# Reading a nanobody interface on a PadR family regulator

The target was a PadR family transcriptional regulator from Micrococcales, possibly just one domain of the full protein. The binder was a nanobody of 116 residues.

Target sequence: MNMRFPFSLGVKHRLSGHVMIEPMKEPGALREWQRGVLSPGVLATLADGAAHGYAIAQYLQHMGIGSLKVGILYPVLNRLEADGLVNSHWSEGDRGPGKKVFEITVLGSQQLQSMREEWPRFATAVANLLDADVARPQN

Starting nanobody: EVKLVESGGGLVQPGGSLRLSCAASGSTSNLDLVGWYRQTPGKQRDLVADITDDGITIYGDSVKGRFTISRDNTKNTVYLQMNSLKPEDTAVYYCYGIDEDFDHYWGQGTQVTVSS

Predicted structure:
């Protein structure tokens, strides 16, 4: 992802516009959004299989969440583990413990399902708030 | 390559305090996450505490309220203040860190023994 900021705030054009968003490494808003969605993002990533932190970060970046720093991702992983939503183990390492590998638990899968059911309503509410001048569709 | 060196372990009576230090050195000493794990024989290492470069901390449930992690980024050093120590805190304490490339680094460990 990541593009320069060209959001057309408050403007609706007659042709469907595509806005390319460049990566915004330092804006506080992007980091806040990342932090707000990391729990479901991590659980969704791990629903497809166990992974270490680098793999989780790379997958989320490819899905458009933006680049994730260790200092943002690992506190979430540790909290999810403390809450019983993921487990971890150490992979084999050549100089001591290797990388920590995370996997979703049954409880984590149940929480992910609940988040998937609730997310469309929440996402629509946020979209409506951020696009305060969206006119009704002309049908 | 980063090297982590712990110090400050030792023998202490229940209710006592210790302060562990971990100094980072090497070609890059900027670690995005640093912290402490502990291990008793035959078990995997358990999280004690970690801290990010911008000060976000996480503590294991058994140490919350008794231990405090802090870091001094100008000295590339992380500290663990351990208060109200209990016999179950007896373990080898390992400093660990993760750099911006997600590479993991471990110290050699320092023994903490809490015994009357």
């Amino acid at each position: 992802m990541n593009m320069r900021f060209p959001f057309s705030l408050g403007v609706k054009h007659r042709l469907s516009g595509h806005v390319m968003i460049e990566p915004m490494k330092e804006p506080g808003a992007l980091r806040e959004w990342q932090r707000g969605v990391l729990s479901p993002g991590v659980l969704a990533t791990l629903a497809d299989g166990a992974a270490h932190g680098y793999a989780i970060a790379q997958y989320l970046q490819h899905m458009g969440i933006g680049s994730l720093k260790v200092g943002i991702l690992y506190p979430v992983l540790n909290r999810l583990e403390a809450d019983g939503l993921v487990n971890s183990h150490w992979s084999e390492g050549d100089r001591g413990p290797g990388k920590k590998v995370f996997e979703i638990t049954v409880l984590g899968s149940q929480q992910l399902q609940s988040m998937r059911e609730e997310w469309p309503r929440f996402a629509t509410a946020v979209a409506n708030l951020l696009d305060a001048d969206v006119a009704r569709p002309q049908n | 390559e980063v090297k982590l060196v712990e110090s400050g372990g030792g023998l202490v009576q229940p209710g006592g305090s210790l302060r562990l230090s971990c100094a980072a050195s090497g070609s890059t000493s900027n670690l995005d996450l640093v912290g402490w794990y502990r291990q008793t024989p035959g078990k995997q290492r358990d999280l004690v505490a970690d801290i990010t470069d911008d000060g976000i901390t996480i503590y294991g449930d058994s140490v919350k309220g008794r231990f405090t992690i802090s870091r001094d980024n100008t000295k590339n050093t992380v500290y663990l203040q351990m208060n109200s120590l209990k016999p179950e805190d007896t373990a080898v304490y390992y400093c660990y860190g993760i750099d911006e490339d997600f590479d993991h680094y471990w110290g050699q460990g320092t023994q903490v023994t809490v015994s009357s």

The site on the target spanned helical residues (Gly53, Tyr54, Ala57, Val70, Gly71, Leu73, Tyr74, Pro75, Asn78), strand residues (Ser88 to Trp90, Gly98 to Lys100) and the loop residues Leu68, Lys69 and Pro97. Numbering runs sequentially along each chain and follows no antibody scheme.

Every structure and binding effect here was computed, and none was measured. A script chose the nanobody substitutions, and each mutant was built on and compared with the incumbent, the best design up to that point.

## 1. p.Asp32Gln and p.Ile98Gly

In the starting nanobody, Asp32 of CDR1 rested against the target's Val70, while Ile98 of CDR3 touched both Val70 and Tyr74. With glutamine and glycine in their places, predicted affinity was far lower, and the starting design stayed. The mutant could not be placed reliably on the target. Glycine has no side chain, so it may have left a hydrophobic patch uncovered, although the glutamine could have contributed.

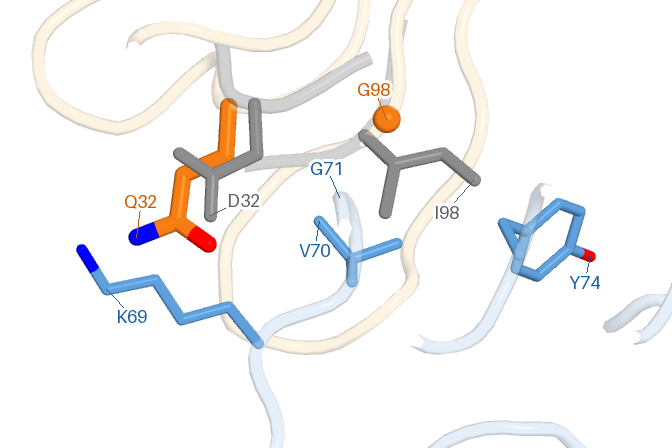
Nanobody p.Asp32Gln and p.Ile98Gly near target Val70 and Tyr74, with old side chains gray, new ones orange and target residues blue. Throughout, dashed lines are the polar contacts of just the one model drawn; the discussion ignores those that don't recur across predictions.

## 2. p.Thr52Tyr and p.Ile56Met

Both substitutions fell in CDR2, where Thr52 lay against the target's Gly71 and Ile56 had no lasting contact. Computed binding went down, and neither was kept. No dependable binding mode emerged. A glycine lets a partner come close to the helix backbone, so a tyrosine ring may have been too large for the space threonine had filled.

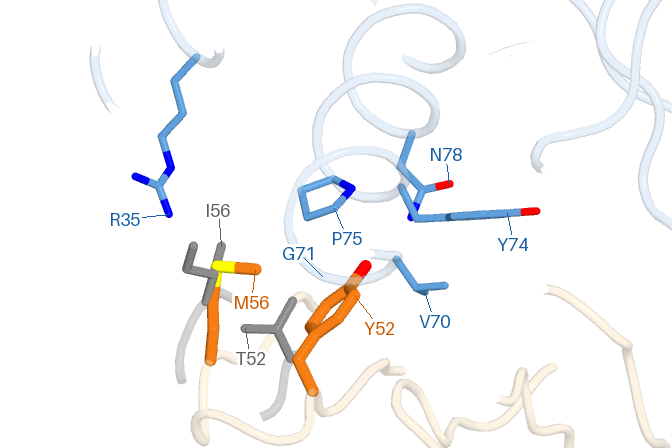
Nanobody p.Thr52Tyr and p.Ile56Met with target Gly71, Tyr74 and Pro75.

## 3. p.Ile56Gln and p.Ile98Phe

Glutamine replaced Ile56, which stood clear of the target, and phenylalanine replaced Ile98, which sat on the target's Val70 and Tyr74. This mutant was predicted to bind much more weakly and was dropped. Its position on the target was uncertain. Phenylalanine is as hydrophobic as isoleucine, so if position 98 was responsible, the problem was probably shape.

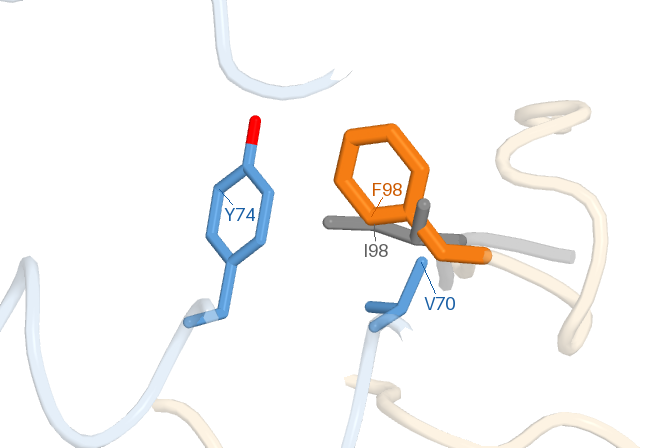
Nanobody p.Ile98Phe beside target Val70 and Tyr74.

## 4. p.Leu33Trp and p.Phe102Asp

Leu33 of CDR1 leaned on the target's Tyr74. Phe102 of CDR3 reached more widely, across Gly53, Tyr54, Ala57, Val70 and Tyr74. The mutant was far inferior by the computed score, leaving the incumbent in place. There was no trustworthy complex to inspect, but burying a carboxylate on a largely nonpolar surface is costly, and tryptophan may have crowded Tyr74.

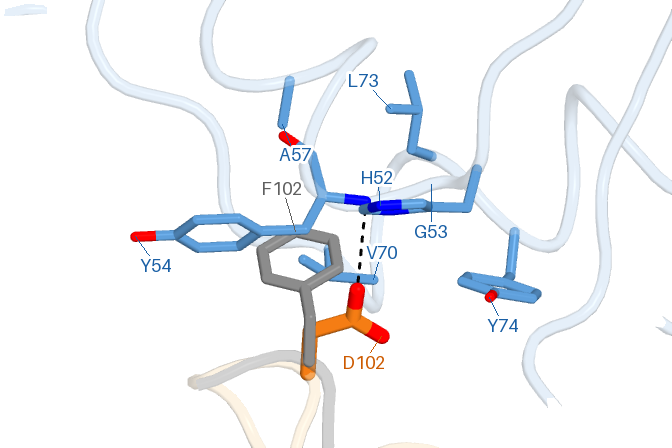
Nanobody p.Phe102Asp among target Gly53, Tyr54, Ala57, Val70 and Tyr74.

## 5. p.Ile98Asn and p.Asp99Thr

These CDR3 neighbours played different roles, with Ile98 packed against the target's Val70 and Tyr74 and Asp99 only grazing Val70. Predicted affinity was lower, so the pair was discarded. The mutant found no convincing pose. Asparagine is close to isoleucine in size, but its polar amide probably made a poor partner for valine and an aromatic ring.

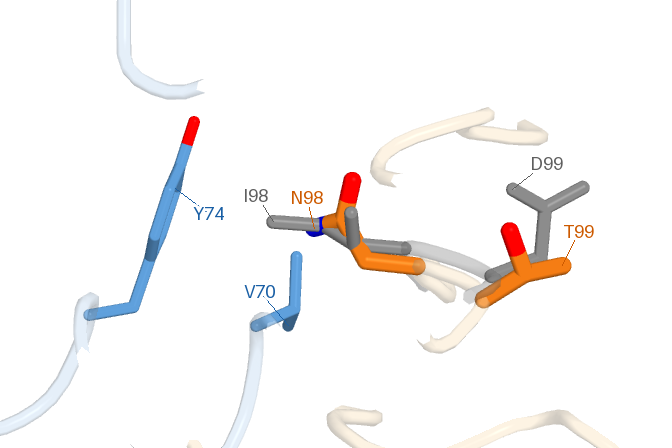
Nanobody p.Ile98Asn and p.Asp99Thr near target Val70 and Tyr74.

## 6. p.Asp32Trp and p.Ile98Tyr

Large aromatics took the places of Asp32, which met the target's Val70, and Ile98, which met Val70 and Tyr74. Computed binding went down steeply, and the starting design held. The geometry of the complex was unresolved. Two bulky rings converging on the same valine may have held the proteins apart.

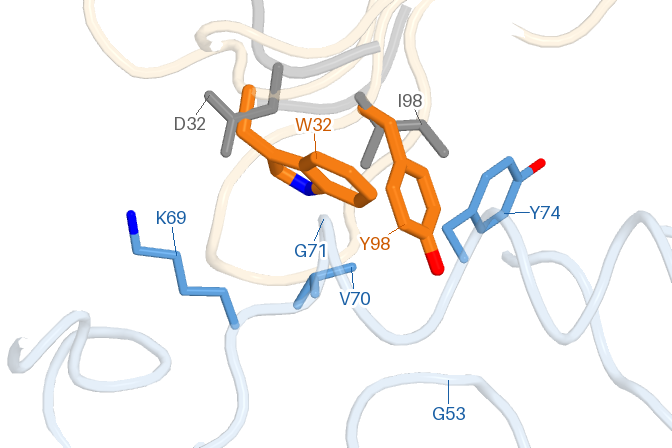
Nanobody p.Asp32Trp and p.Ile98Tyr around target Lys69, Val70 and Tyr74.

## 7. p.Ile58His and p.Asp99Asn

Ile58 of CDR2 lay on the target's Pro75, and Asp99 brushed Val70. The mutant was predicted to bind more tightly and became the incumbent, carrying both substitutions forward.

His58 now packed against the target's Asn78, while Asn99 remained marginal. A polar ring might suit this mixed proline and asparagine surface, and removing a charge near Val70 might also have helped. The two effects could not be separated.

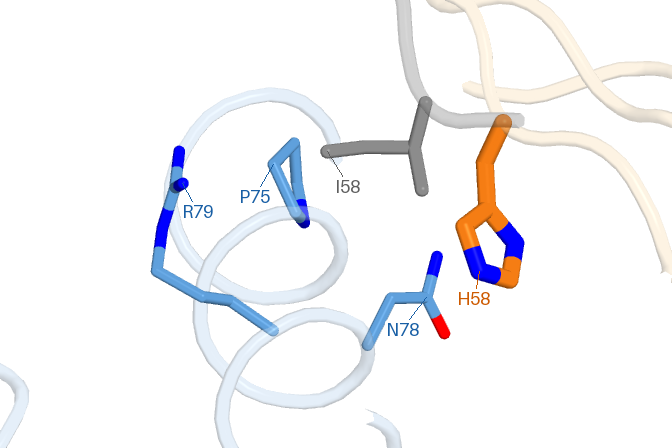
Nanobody p.Ile58His beside target Pro75, Asn78 and Arg79.

## 8. p.Asp32Glu and p.His104Trp

Asp32, next to the target's Val70, was lengthened by one carbon. His104 of CDR3, which touched the target's Trp90 and Lys99, became tryptophan. Predicted affinity was much higher, and this mutant took over as the incumbent.

Glu32 packed along the target's Lys69 and Val70 and hydrogen-bonded to the Val70 backbone. Trp104 kept the contacts with Trp90 and Lys99, added Lys100, and both packed against and hydrogen-bonded to Tyr74. Glutamate's extra reach probably helped, as did an indole broad enough to bridge helix and strands, though neither was tested alone.

Elsewhere, the nanobody's Asp53 formed a salt bridge with the target's Lys69, Leu33 reached Val70, and Gln44 met Trp90. His58 lost its contact with Asn78.

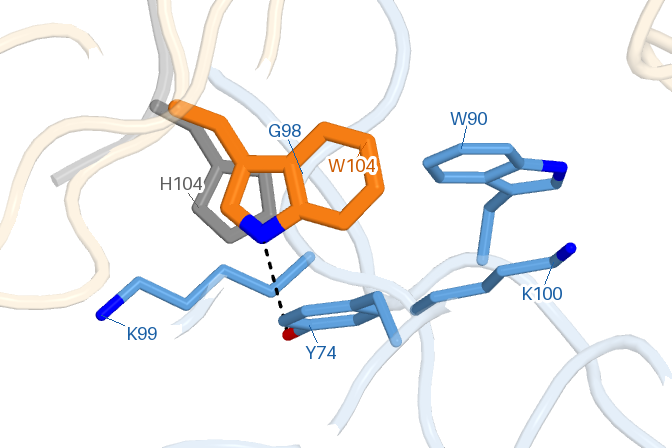
Nanobody p.His104Trp among target Tyr74, Trp90, Lys99 and Lys100.

## 9. p.Thr28Leu and p.Asn99Tyr

Thr28 of CDR1 had no regular partner on the target, and Asn99 only skimmed Val70. By the computed score the mutant was inferior, and it was set aside. Leu28 stayed away from the target and Tyr99 remained peripheral, so the contacts did not explain the loss.

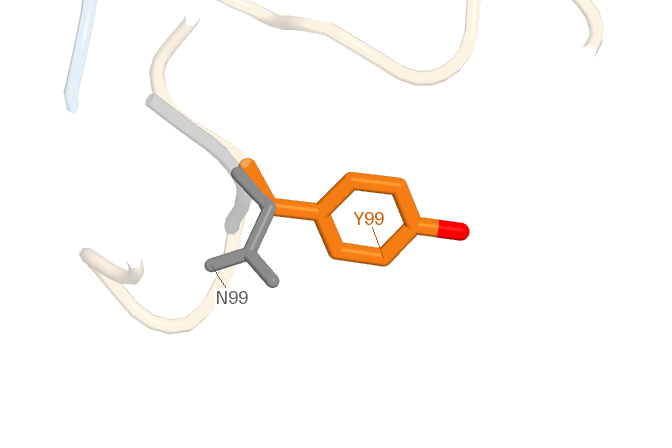
Nanobody p.Asn99Tyr, with no target residue close enough to draw.

## 10. p.Leu33Tyr and p.Phe102Asn

In the incumbent, Leu33 touched the target's Val70 and Tyr74, and Phe102 covered Gly53, Tyr54, Ala57, Val70, Leu73 and Tyr74. Computed binding went down sharply, and the incumbent stayed. No reliable arrangement was found. Asparagine is neutral, so this result and mutant 4 together suggested a problem beyond charge, either the missing ring at 102 or the extra bulk at 33.

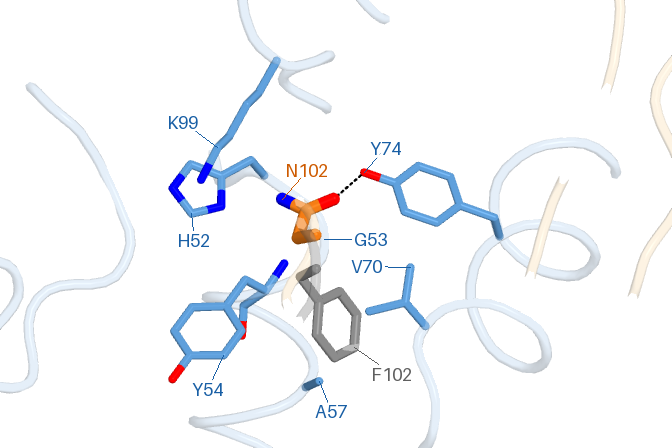
Nanobody p.Phe102Asn with target Gly53, Tyr54, Ala57, Val70 and Tyr74.

## 11. p.Asn30Asp and p.Asp101Asn

These substitutions moved a negative charge from CDR3 to CDR1. Asn30 made no persistent contact, and Asp101 lightly touched the target's Tyr54. Predicted affinity was essentially unchanged, so the incumbent was retained. Asp30 and Asn101 were as peripheral as their predecessors, which probably explained why similarly sized replacements mattered little.

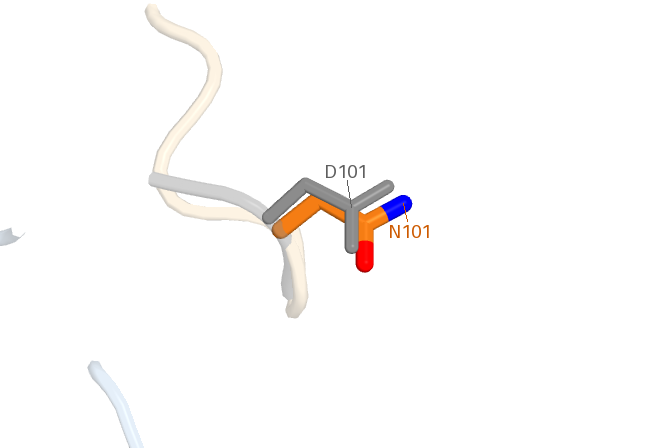
Nanobody p.Asp101Asn, with no target residue within drawing range.

## 12. p.His58Lys and p.Asp103Glu

His58 rested on the target's Pro75 in the incumbent, and Asp103 of CDR3 was in faint contact with Lys99. The mutant was predicted to bind far more weakly and went no further.

Lys58 shifted to the target's Asn78, and Glu103 had no consistent contact. A flexible, charged chain may have covered proline less well than a ring did. However, His58 had favored Asn78 in mutant 7, so the contacts left the size of this loss unexplained.

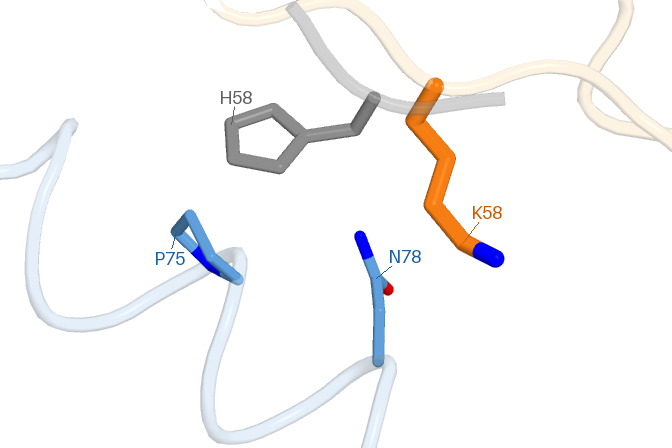
Nanobody p.His58Lys beside target Pro75 and Asn78.

## 13. p.His58Val and p.Trp104Leu

Two rings gave way to aliphatic side chains: His58 on the target's Pro75, and Trp104, which hydrogen-bonded to Tyr74 and packed among Tyr74, Trp90, Lys99 and Lys100. The result was far inferior by the computed score, and the incumbent stood.

Val58 touched both Pro75 and Asn78, but Leu104 lost steady contact with the target. The nanobody's Gln44 left Trp90, and its Asp53 salt bridge to Lys69 disappeared. New hydrogen bonds from Glu32 to the target's Gly71 backbone and from Asp50 to Asn78 did not compensate. Losing the indole was the likelier cause, since leucine is shorter and its side chain cannot hydrogen-bond.

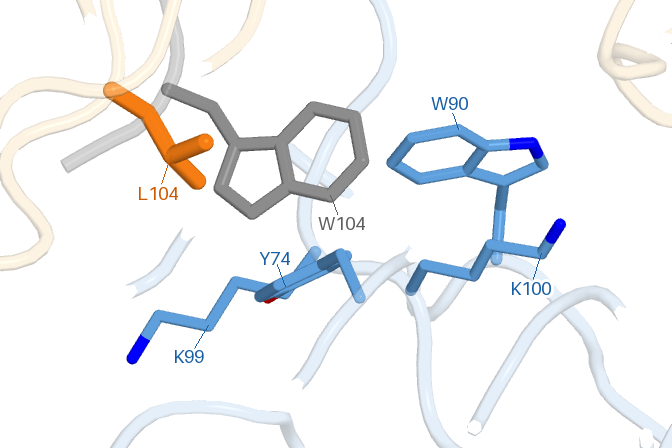
Nanobody p.Trp104Leu with target Tyr74, Trp90, Lys99 and Lys100.

## 14. p.Ile98Lys and p.Phe102Gly

Ile98 and Phe102 shared the target's Val70 and Tyr74, with Phe102 extending to Gly53, Tyr54, Ala57 and Leu73. Predicted affinity was much lower, and both substitutions were rejected. The mutant had no credible pose. It probably left a cavity where the ring had been while bringing a charge to a nonpolar patch.

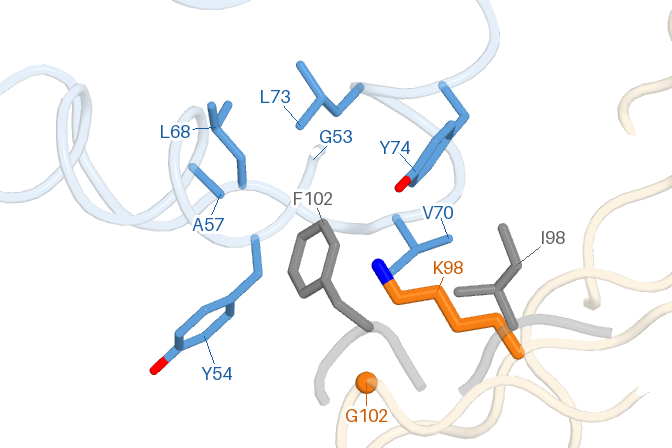
Nanobody p.Phe102Gly and p.Ile98Lys, overlaid on the incumbent's pose, near target Tyr54, Val70, Leu73 and Tyr74.

## 15. p.Ile98Val and p.Asp103Glu

Ile98, against the target's Val70 and Tyr74, was shortened by one carbon, and Asp103, at the edge of Lys99, gained one. Computed binding went down a long way, so the incumbent remained.

Val98 kept Val70 but no longer reached Tyr74, and Glu103 lost touch with the target. The nanobody's Glu32 gained a hydrogen bond to the Gly71 backbone, and His58 moved from Pro75 to Asn78. Isoleucine's extra reach may have mattered, but p.Asp103Glu had also been part of the large loss in mutant 12 and could share the blame.

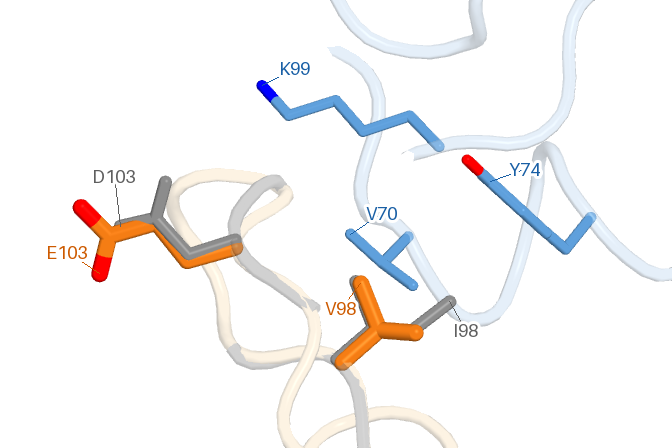
Nanobody p.Ile98Val and p.Asp103Glu near target Val70, Tyr74 and Lys99.

## 16. p.Ile98Tyr and p.Phe102Thr

Tyrosine replaced Ile98 on the target's Val70 and Tyr74, and threonine replaced Phe102 in the patch running from Tyr54 to Tyr74. This mutant was predicted to bind much more weakly and was not kept. Its placement was again uncertain. A ring at 98 apparently could not stand in for one at 102, where threonine was probably too small.

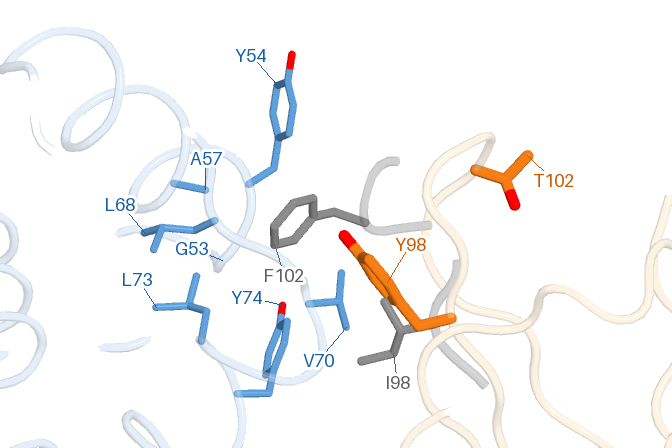
Nanobody p.Phe102Thr and p.Ile98Tyr, overlaid on the incumbent's pose, near target Tyr54, Ala57, Val70 and Tyr74.

## What this target wants from a binder

The best design was mutant 8, carrying p.Asp32Glu, p.Ile58His, p.Asp99Asn and p.His104Trp. Its predicted affinity was far higher than that of the starting nanobody, and its interface was modelled with confidence.

Final nanobody: EVKLVESGGGLVQPGGSLRLSCAASGSTSNLELVGWYRQTPGKQRDLVADITDDGITHYGDSVKGRFTISRDNTKNTVYLQMNSLKPEDTAVYYCYGINEDFDWYWGQGTQVTVSS

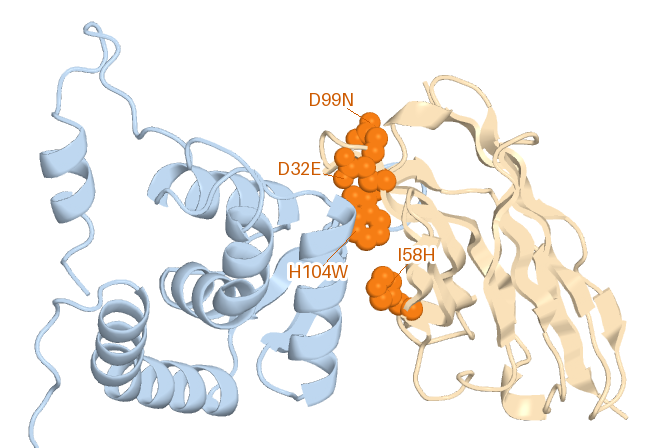
The whole final complex, with the target pale blue, the nanobody pale orange and side chains that differ from the start as orange spheres.

The predictions favored a closely fitted hydrophobic core around the target's Val70 and Tyr74, supplied by the nanobody's Leu33, Ile98 and Phe102. They also favored tryptophan at 104, linking Tyr74 to the target's Trp90, Lys99 and Lys100. The framework residues Tyr37, Gln44, Arg45 and Trp106 surrounded Trp90, with Tyr37 hydrogen-bonding to Lys100, although none was varied.

At the rim, the favored design placed the acidic Glu32 and Asp53 beside the target's Lys69, the compact Thr52 over Gly71, and His58 on Pro75.

The predictions argued against small or polar residues at 102, aromatics at 33 or 52, leucine at 104 and glutamate at 103. Every mutant that replaced Ile98 also fared worse, whether the new residue was smaller, larger or polar. Because substitutions always came in pairs, each of these preferences remained an inference.